Mutating a nanobody against ComE operon protein 2

The target is bacterial ComE operon protein 2: MERISWNQYFMAQSHLLALRSTCERLAVGATIVRDKRIIAGGYNGSIAGDVHCADVGCYVIDHHCVRTIHAEMNAILQCAKFGAPTADAEIYVTHFPCLHCCKAIIQAGIRTVYYAKRL

The starting nanobody, numbered sequentially along its chain: EVKLVESGGGLVQPGGSLRLSCAASGSLLDFYLMGWYRQTPGKQRDLVADIASSGITDYGDSVKGRFTISRDNTKNTVYLQMNSLKPEDTAVYYCYGLERSGRIYWGQGTQVTVSS

Every structure and effect here comes from computational prediction, and none is measured.

Note on candidate 1, L98Y: it greatly weakens predicted affinity for the target. In the starting design, L98 in CDR3 rests against target C102. With tyrosine there, the model finds no reliable bound arrangement, which suggests that a large, polar-tipped ring does not fit where leucine does.

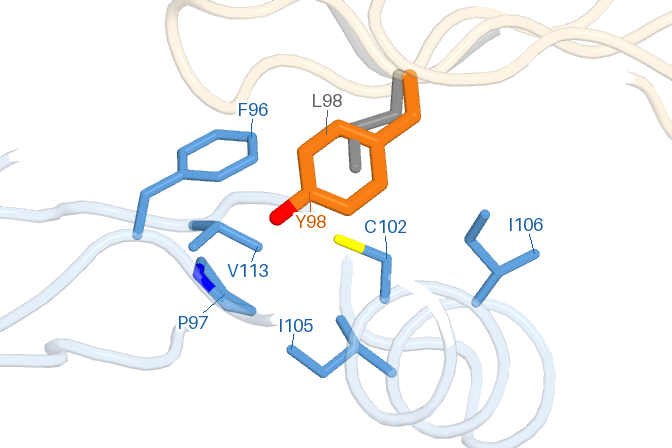
L98Y near target C102, I105 and I106, with the old side chain in gray, the new one in orange and target residues in blue. Here and below, any dashes link polar atoms that lie close in one sampled model; the text follows the consensus of the predictions, so the two can differ.

Candidate 2, L98T with S101N, is predicted to weaken binding sharply. These CDR3 mutations replace the leucine on target C102 and a serine that only grazes target V113 and Y115. No convincing complex forms. The shorter, more polar threonine may cover C102 poorly, though its effect cannot be separated from that of N101.

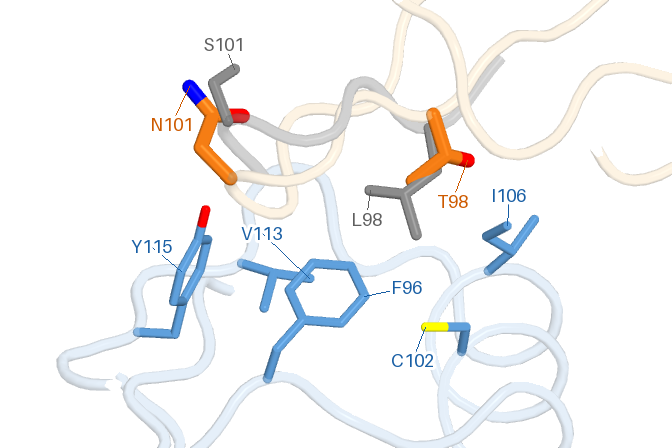
L98T and S101N, overlaid on the parent pose, near target C102, V113 and Y115.

Candidate 3, R100H with I104Q, yields a binder expected to grip far less firmly than the parent sequence. In CDR3, R100 hydrogen-bonds through its backbone to target Y115, while I104 lies against target R111. The mutant has no dependable placement. Glutamine may be too polar to replace that packing, but H100 could also be responsible.

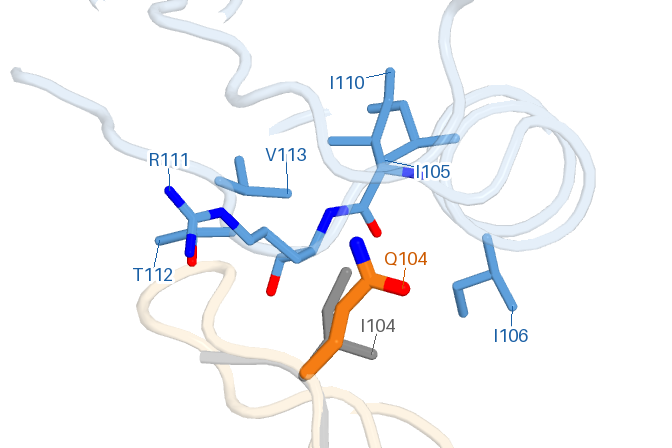
I104Q, overlaid on the parent pose, near target I106, R111 and V113.

Here is what candidate 4, L33Y with L98P, does: it lowers predicted affinity steeply. L33 in CDR1 normally meets target L99, and L98 covers target C102. The model cannot settle on a complex. Tyrosine adds bulk and proline constrains the backbone, so either could disturb the fit against the target's helix.

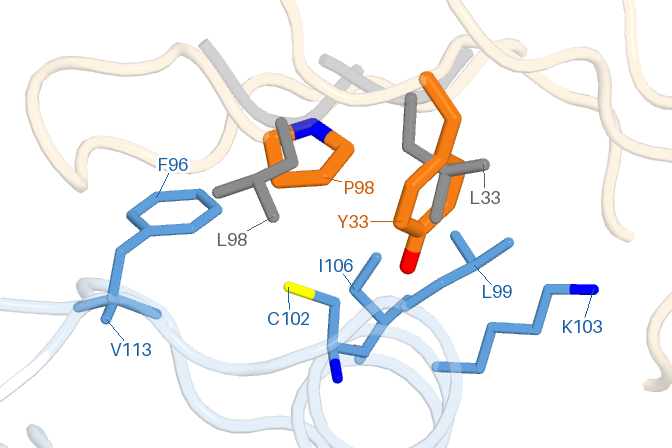
L33Y and L98P, overlaid on the parent pose, near target L99 and C102.

Note on candidate 5, D58S: it greatly weakens computed affinity. D58 in CDR2 forms a salt bridge with target K103, which neutral serine cannot reproduce, and the binding mode becomes uncertain. Binder D50 also pairs with this lysine in the parent sequence, but apparently cannot make up for the loss.

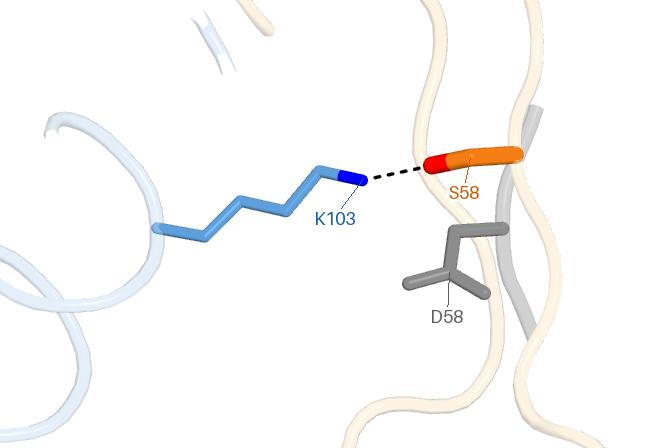
D58S beside target K103.

Candidate 6, D58E with L98G, is predicted to weaken binding severely. Glutamate keeps the charge that pairs with target K103 but lengthens the side chain, while glycine removes the side chain covering target C102. No trustworthy complex emerges. Since position 98 changes too, this does not show whether glutamate alone is tolerated.

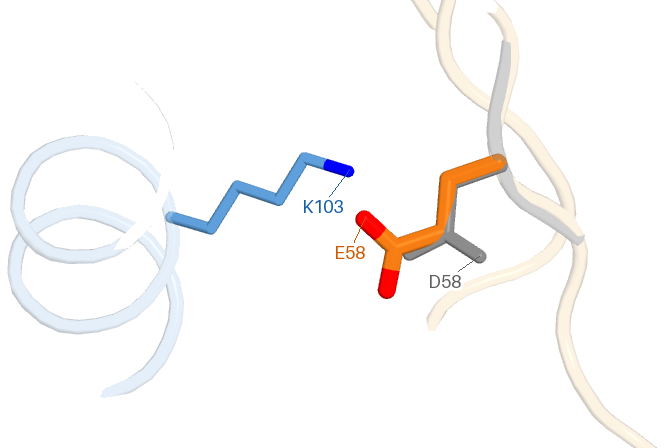
D58E, overlaid on the parent pose, beside target K103.

Candidate 7, Y96K with G102P, gives a far looser predicted grip. In CDR3, Y96 leans on target I106, and G102 makes a backbone-to-backbone hydrogen bond with V113 in a target strand. The model fails to place the mutant reliably. Lysine brings charge to a nonpolar contact, and proline lacks a backbone NH and restricts the loop, so both are plausible causes.

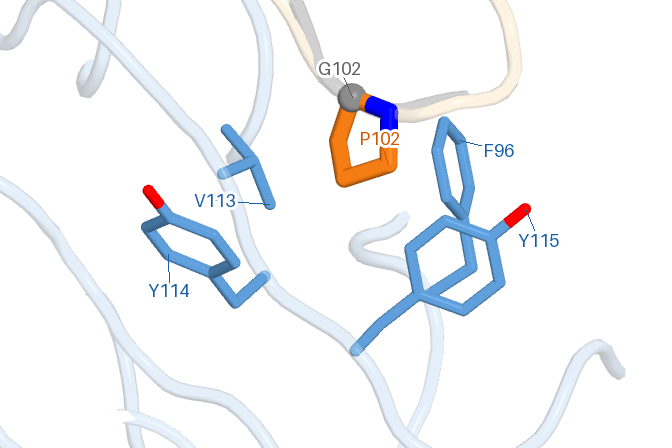
G102P, overlaid on the parent pose, near target V113 and Y115.

Candidate 8, M34V with Y96S, raises predicted affinity. Position 34 in CDR1 has no lasting target contact with either side chain. S96 only brushes target I106, where tyrosine sat against it, but binder I104 now packs on I106 and binder D50 on target K103. Framework Y37 loses its hydrogen bond to target Q107. Removing the ring may let neighbors settle closer, although neither mutation is tested alone. This candidate becomes the parent sequence.

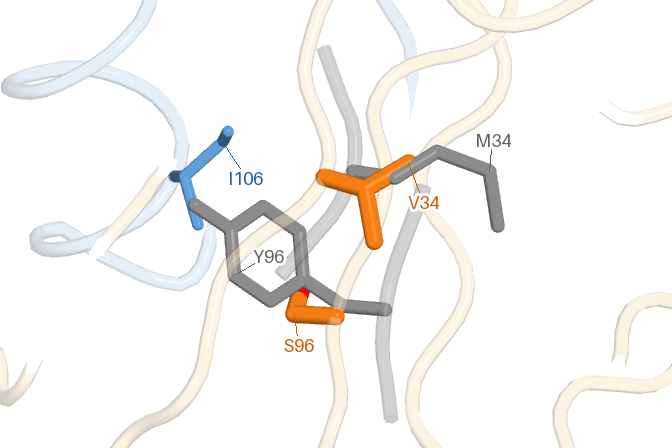
Y96S and M34V, with target I106.

Note on candidate 9, S96F with G102L: it greatly weakens modelled affinity. A ring returns beside target I106, and a branched side chain replaces the glycine bonded to target V113. No reliable complex remains. The starting design accommodates tyrosine at 96, so crowding at binder position 102 seems the likelier cause.

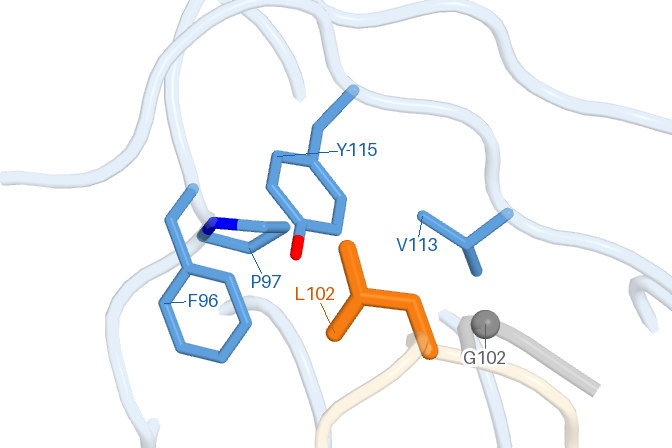
G102L near target F96, V113 and Y115.

Candidate 10, Y32F with S101D, is predicted to weaken binding. F32 in CDR1 keeps the tyrosine's packing against target F96, L99 and C102, and D101 skims target V113 and Y115 just as serine does. The mutations remove a hydroxyl and add a charge, but the contacts do not explain the decline.

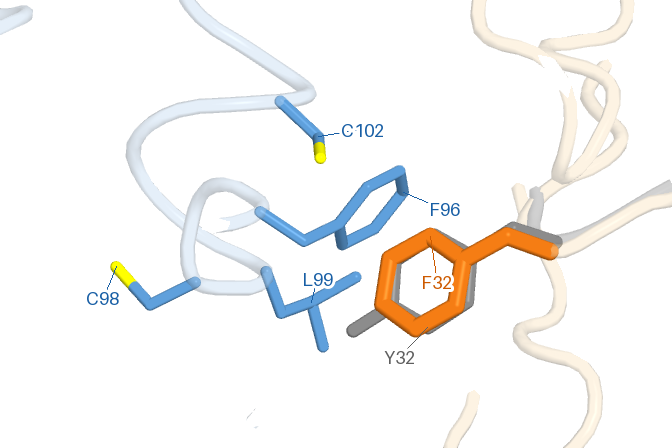
Y32F near target F96, L99 and C102.

Candidate 11, L98F with G102M, yields a binder expected to hold much less firmly. In the parent sequence, L98 touches both C102 and I106 of the target, and G102 bonds to the backbone of target V113. With both enlarged, the model finds no convincing arrangement. Both new side chains are hydrophobic, so shape is a likelier problem than polarity.

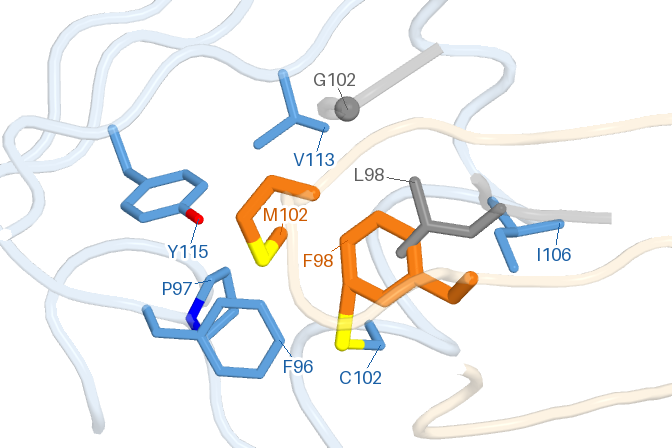
L98F and G102M near target C102, I106 and V113.

Here is what candidate 12, R100D, does: it raises predicted affinity. The backbone hydrogen bond to target Y115 survives, and the aspartate adds a salt bridge with R118 in a target loop. In the starting design, arginine puts a positive charge near that same positive residue, so charge complementarity probably explains the gain. R100D is carried into the parent sequence.

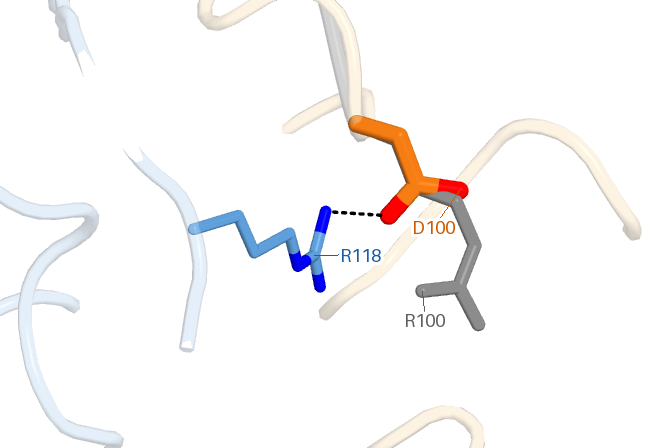
R100D beside target R118.

Note on candidate 13, G102N with I104L: it severely weakens predicted affinity. G102 and I104 form backbone hydrogen bonds with target V113 and R111, respectively, and I104 also packs against target I106 and R111. The mutant cannot be placed with confidence. Adding a side chain at 102 or shifting the branch point at 104 may upset this close pairing of backbones.

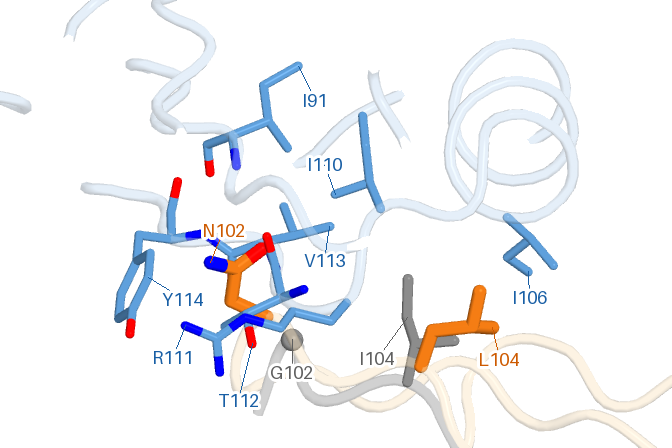
G102N and I104L, overlaid on the parent pose, near target I106, R111 and V113.

Candidate 14, D50M with R103T, is predicted to weaken binding greatly. In CDR2, M50 still lies against target K103 and also reaches target L99, but the salt bridge is gone. Binder I56 gains packing on L99, while binder L33 loses it on target I106. Position 103 in CDR3 has only a glancing contact with target R111, before and after. The lost charge pair is the likelier cause, and extra nonpolar contact does not appear to repay it.

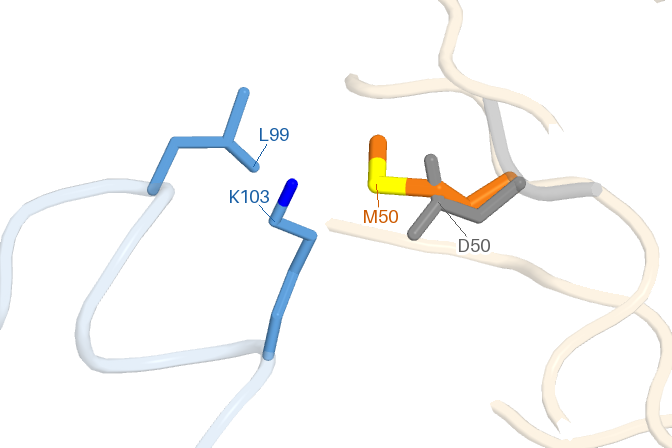
D50M near target L99 and K103.

Candidate 15, A52V with I56T, gives a firmer predicted grip. Both positions lie in CDR2. V52 keeps alanine's contact with target L99 using a larger nonpolar side chain, while T56 gives up isoleucine's marginal touch on that leucine. Binder L33 no longer packs on target I106, nor D50 on target K103, though the D50 salt bridge persists. Valine may cover L99 better, but the pair shares the credit. Both mutations join the parent sequence.

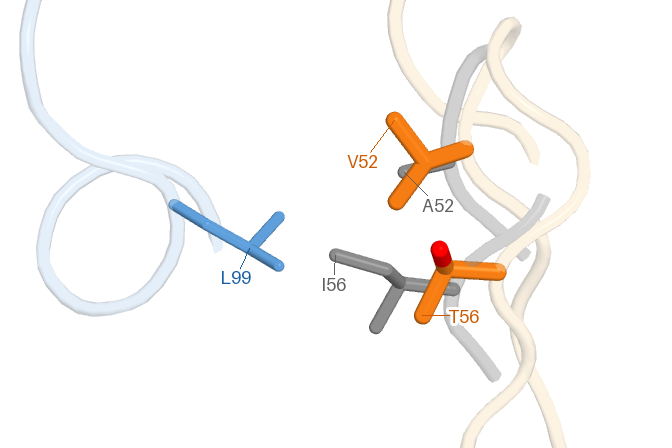
A52V and I56T near target L99.

Candidate 16, D100R, lowers predicted affinity. The backbone bond to target Y115 stays, but the salt bridge with target R118 gives way to neighboring positive charges. This reversal supports the inference that the side chain's charge matters here, so the parent sequence keeps D100.

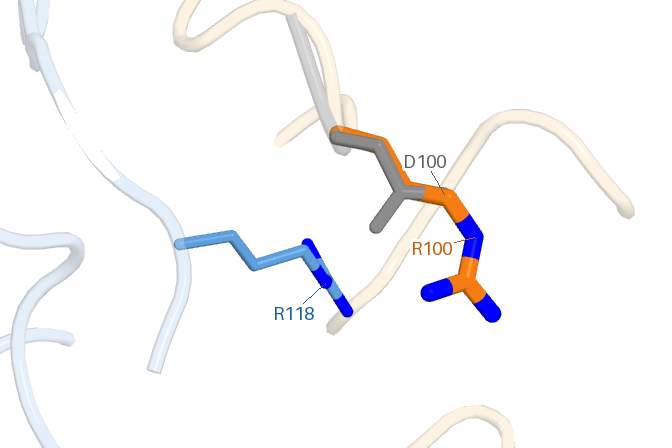
D100R beside target R118.

Note on candidate 17, S54D: it leaves predicted affinity about as it is. Neither serine nor aspartate at this CDR2 position has a persistent target contact, so the new charge has no evident partner. Binder Y37 gains packing against target Q107 without a clear benefit, and the mutation is not kept.

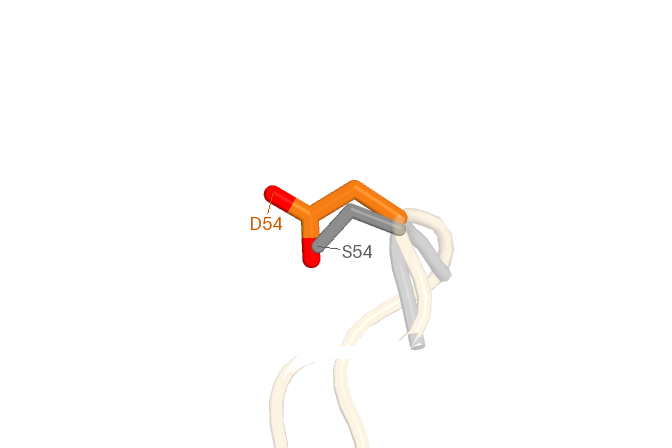
S54D, with no target residue close enough to be drawn.

Candidate 18, S96A with G102W, is predicted to weaken binding drastically. Alanine is a small change at a position that scarcely meets target I106, whereas tryptophan adds great bulk where glycine bonds to target V113. No dependable complex results. Every replacement of G102 has fared this way, suggesting a need for glycine, although each comes with another mutation.

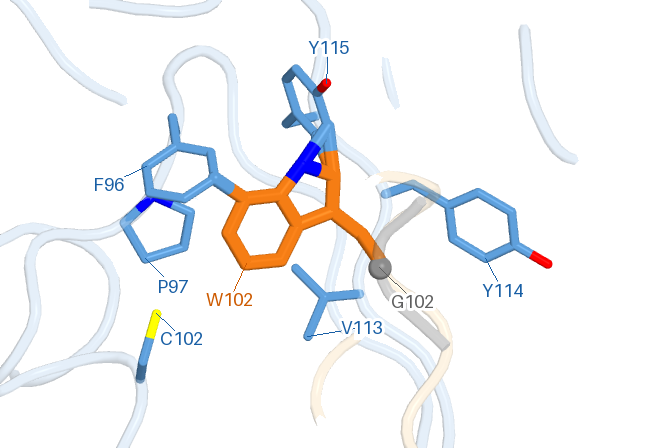
G102W near target F96, V113 and Y115.

Candidate 19, D50R with D100S, yields a binder expected to grip far less firmly. The aspartates it replaces form salt bridges with target K103 and R118, respectively, and without them the model finds no credible placement. Arginine at 50 probably repels K103, while serine at 100 offers R118 no countercharge. Their separate costs are unknown.

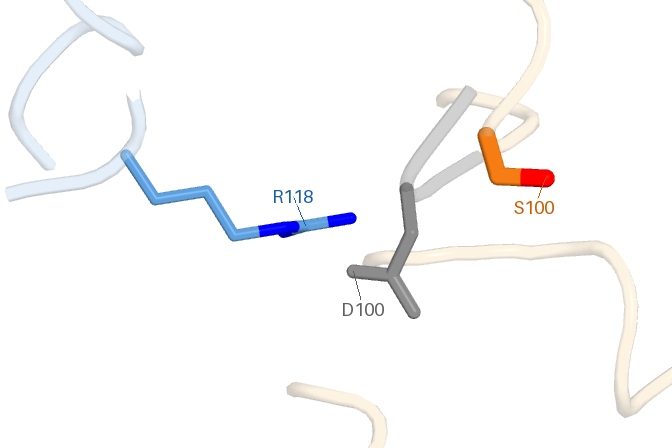
D100S beside target R118.

The best design overall is candidate 15, which carries M34V, A52V, I56T, Y96S and R100D and is predicted to bind far better than the starting nanobody.

Its sequence is: EVKLVESGGGLVQPGGSLRLSCAASGSLLDFYLVGWYRQTPGKQRDLVADIVSSGTTDYGDSVKGRFTISRDNTKNTVYLQMNSLKPEDTAVYYCSGLEDSGRIYWGQGTQVTVSS

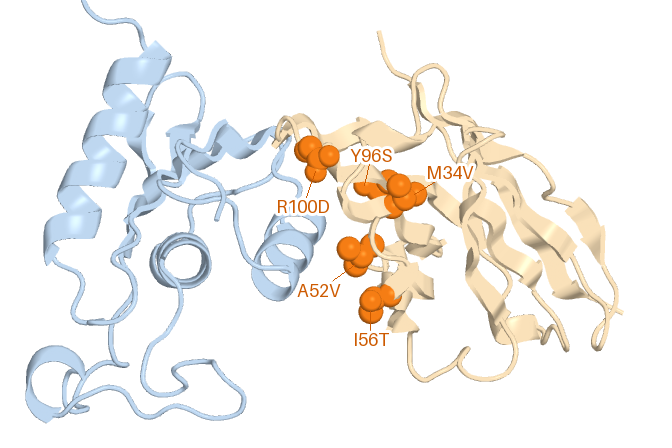
The whole final complex, with the target in pale blue, the binder in pale orange and the side chains that differ from the start as orange spheres.

The predictions favor a binder that covers the target's nonpolar patch with closely fitted side chains. Binder Y32 lies on target F96, L99 and C102, binder L33 and V52 on L99, and binder L98 on C102. Target I106 is covered by binder Y37, I104 and W106, while the backbone of framework R45 hydrogen-bonds to target Q107. Leucine is the favored choice at binder position 98, and a small serine works at 96 when paired with V34.

They also favor acids that face the target's positive charges: binder D50 and D58 for K103, and binder D100 for R118. An acid without a partner, as at binder position 54, brings no clear predicted gain. CDR3 should keep its backbone hydrogen bonds, from D100 to target Y115, G102 to target V113 and I104 to target R111.

The changes to avoid, on these predictions, are neutralizing or reversing those paired acids, reshaping binder L98 and adding a side chain at binder G102. The evidence is most direct for L98Y, D58S and the charge at position 100, each of which is tested alone.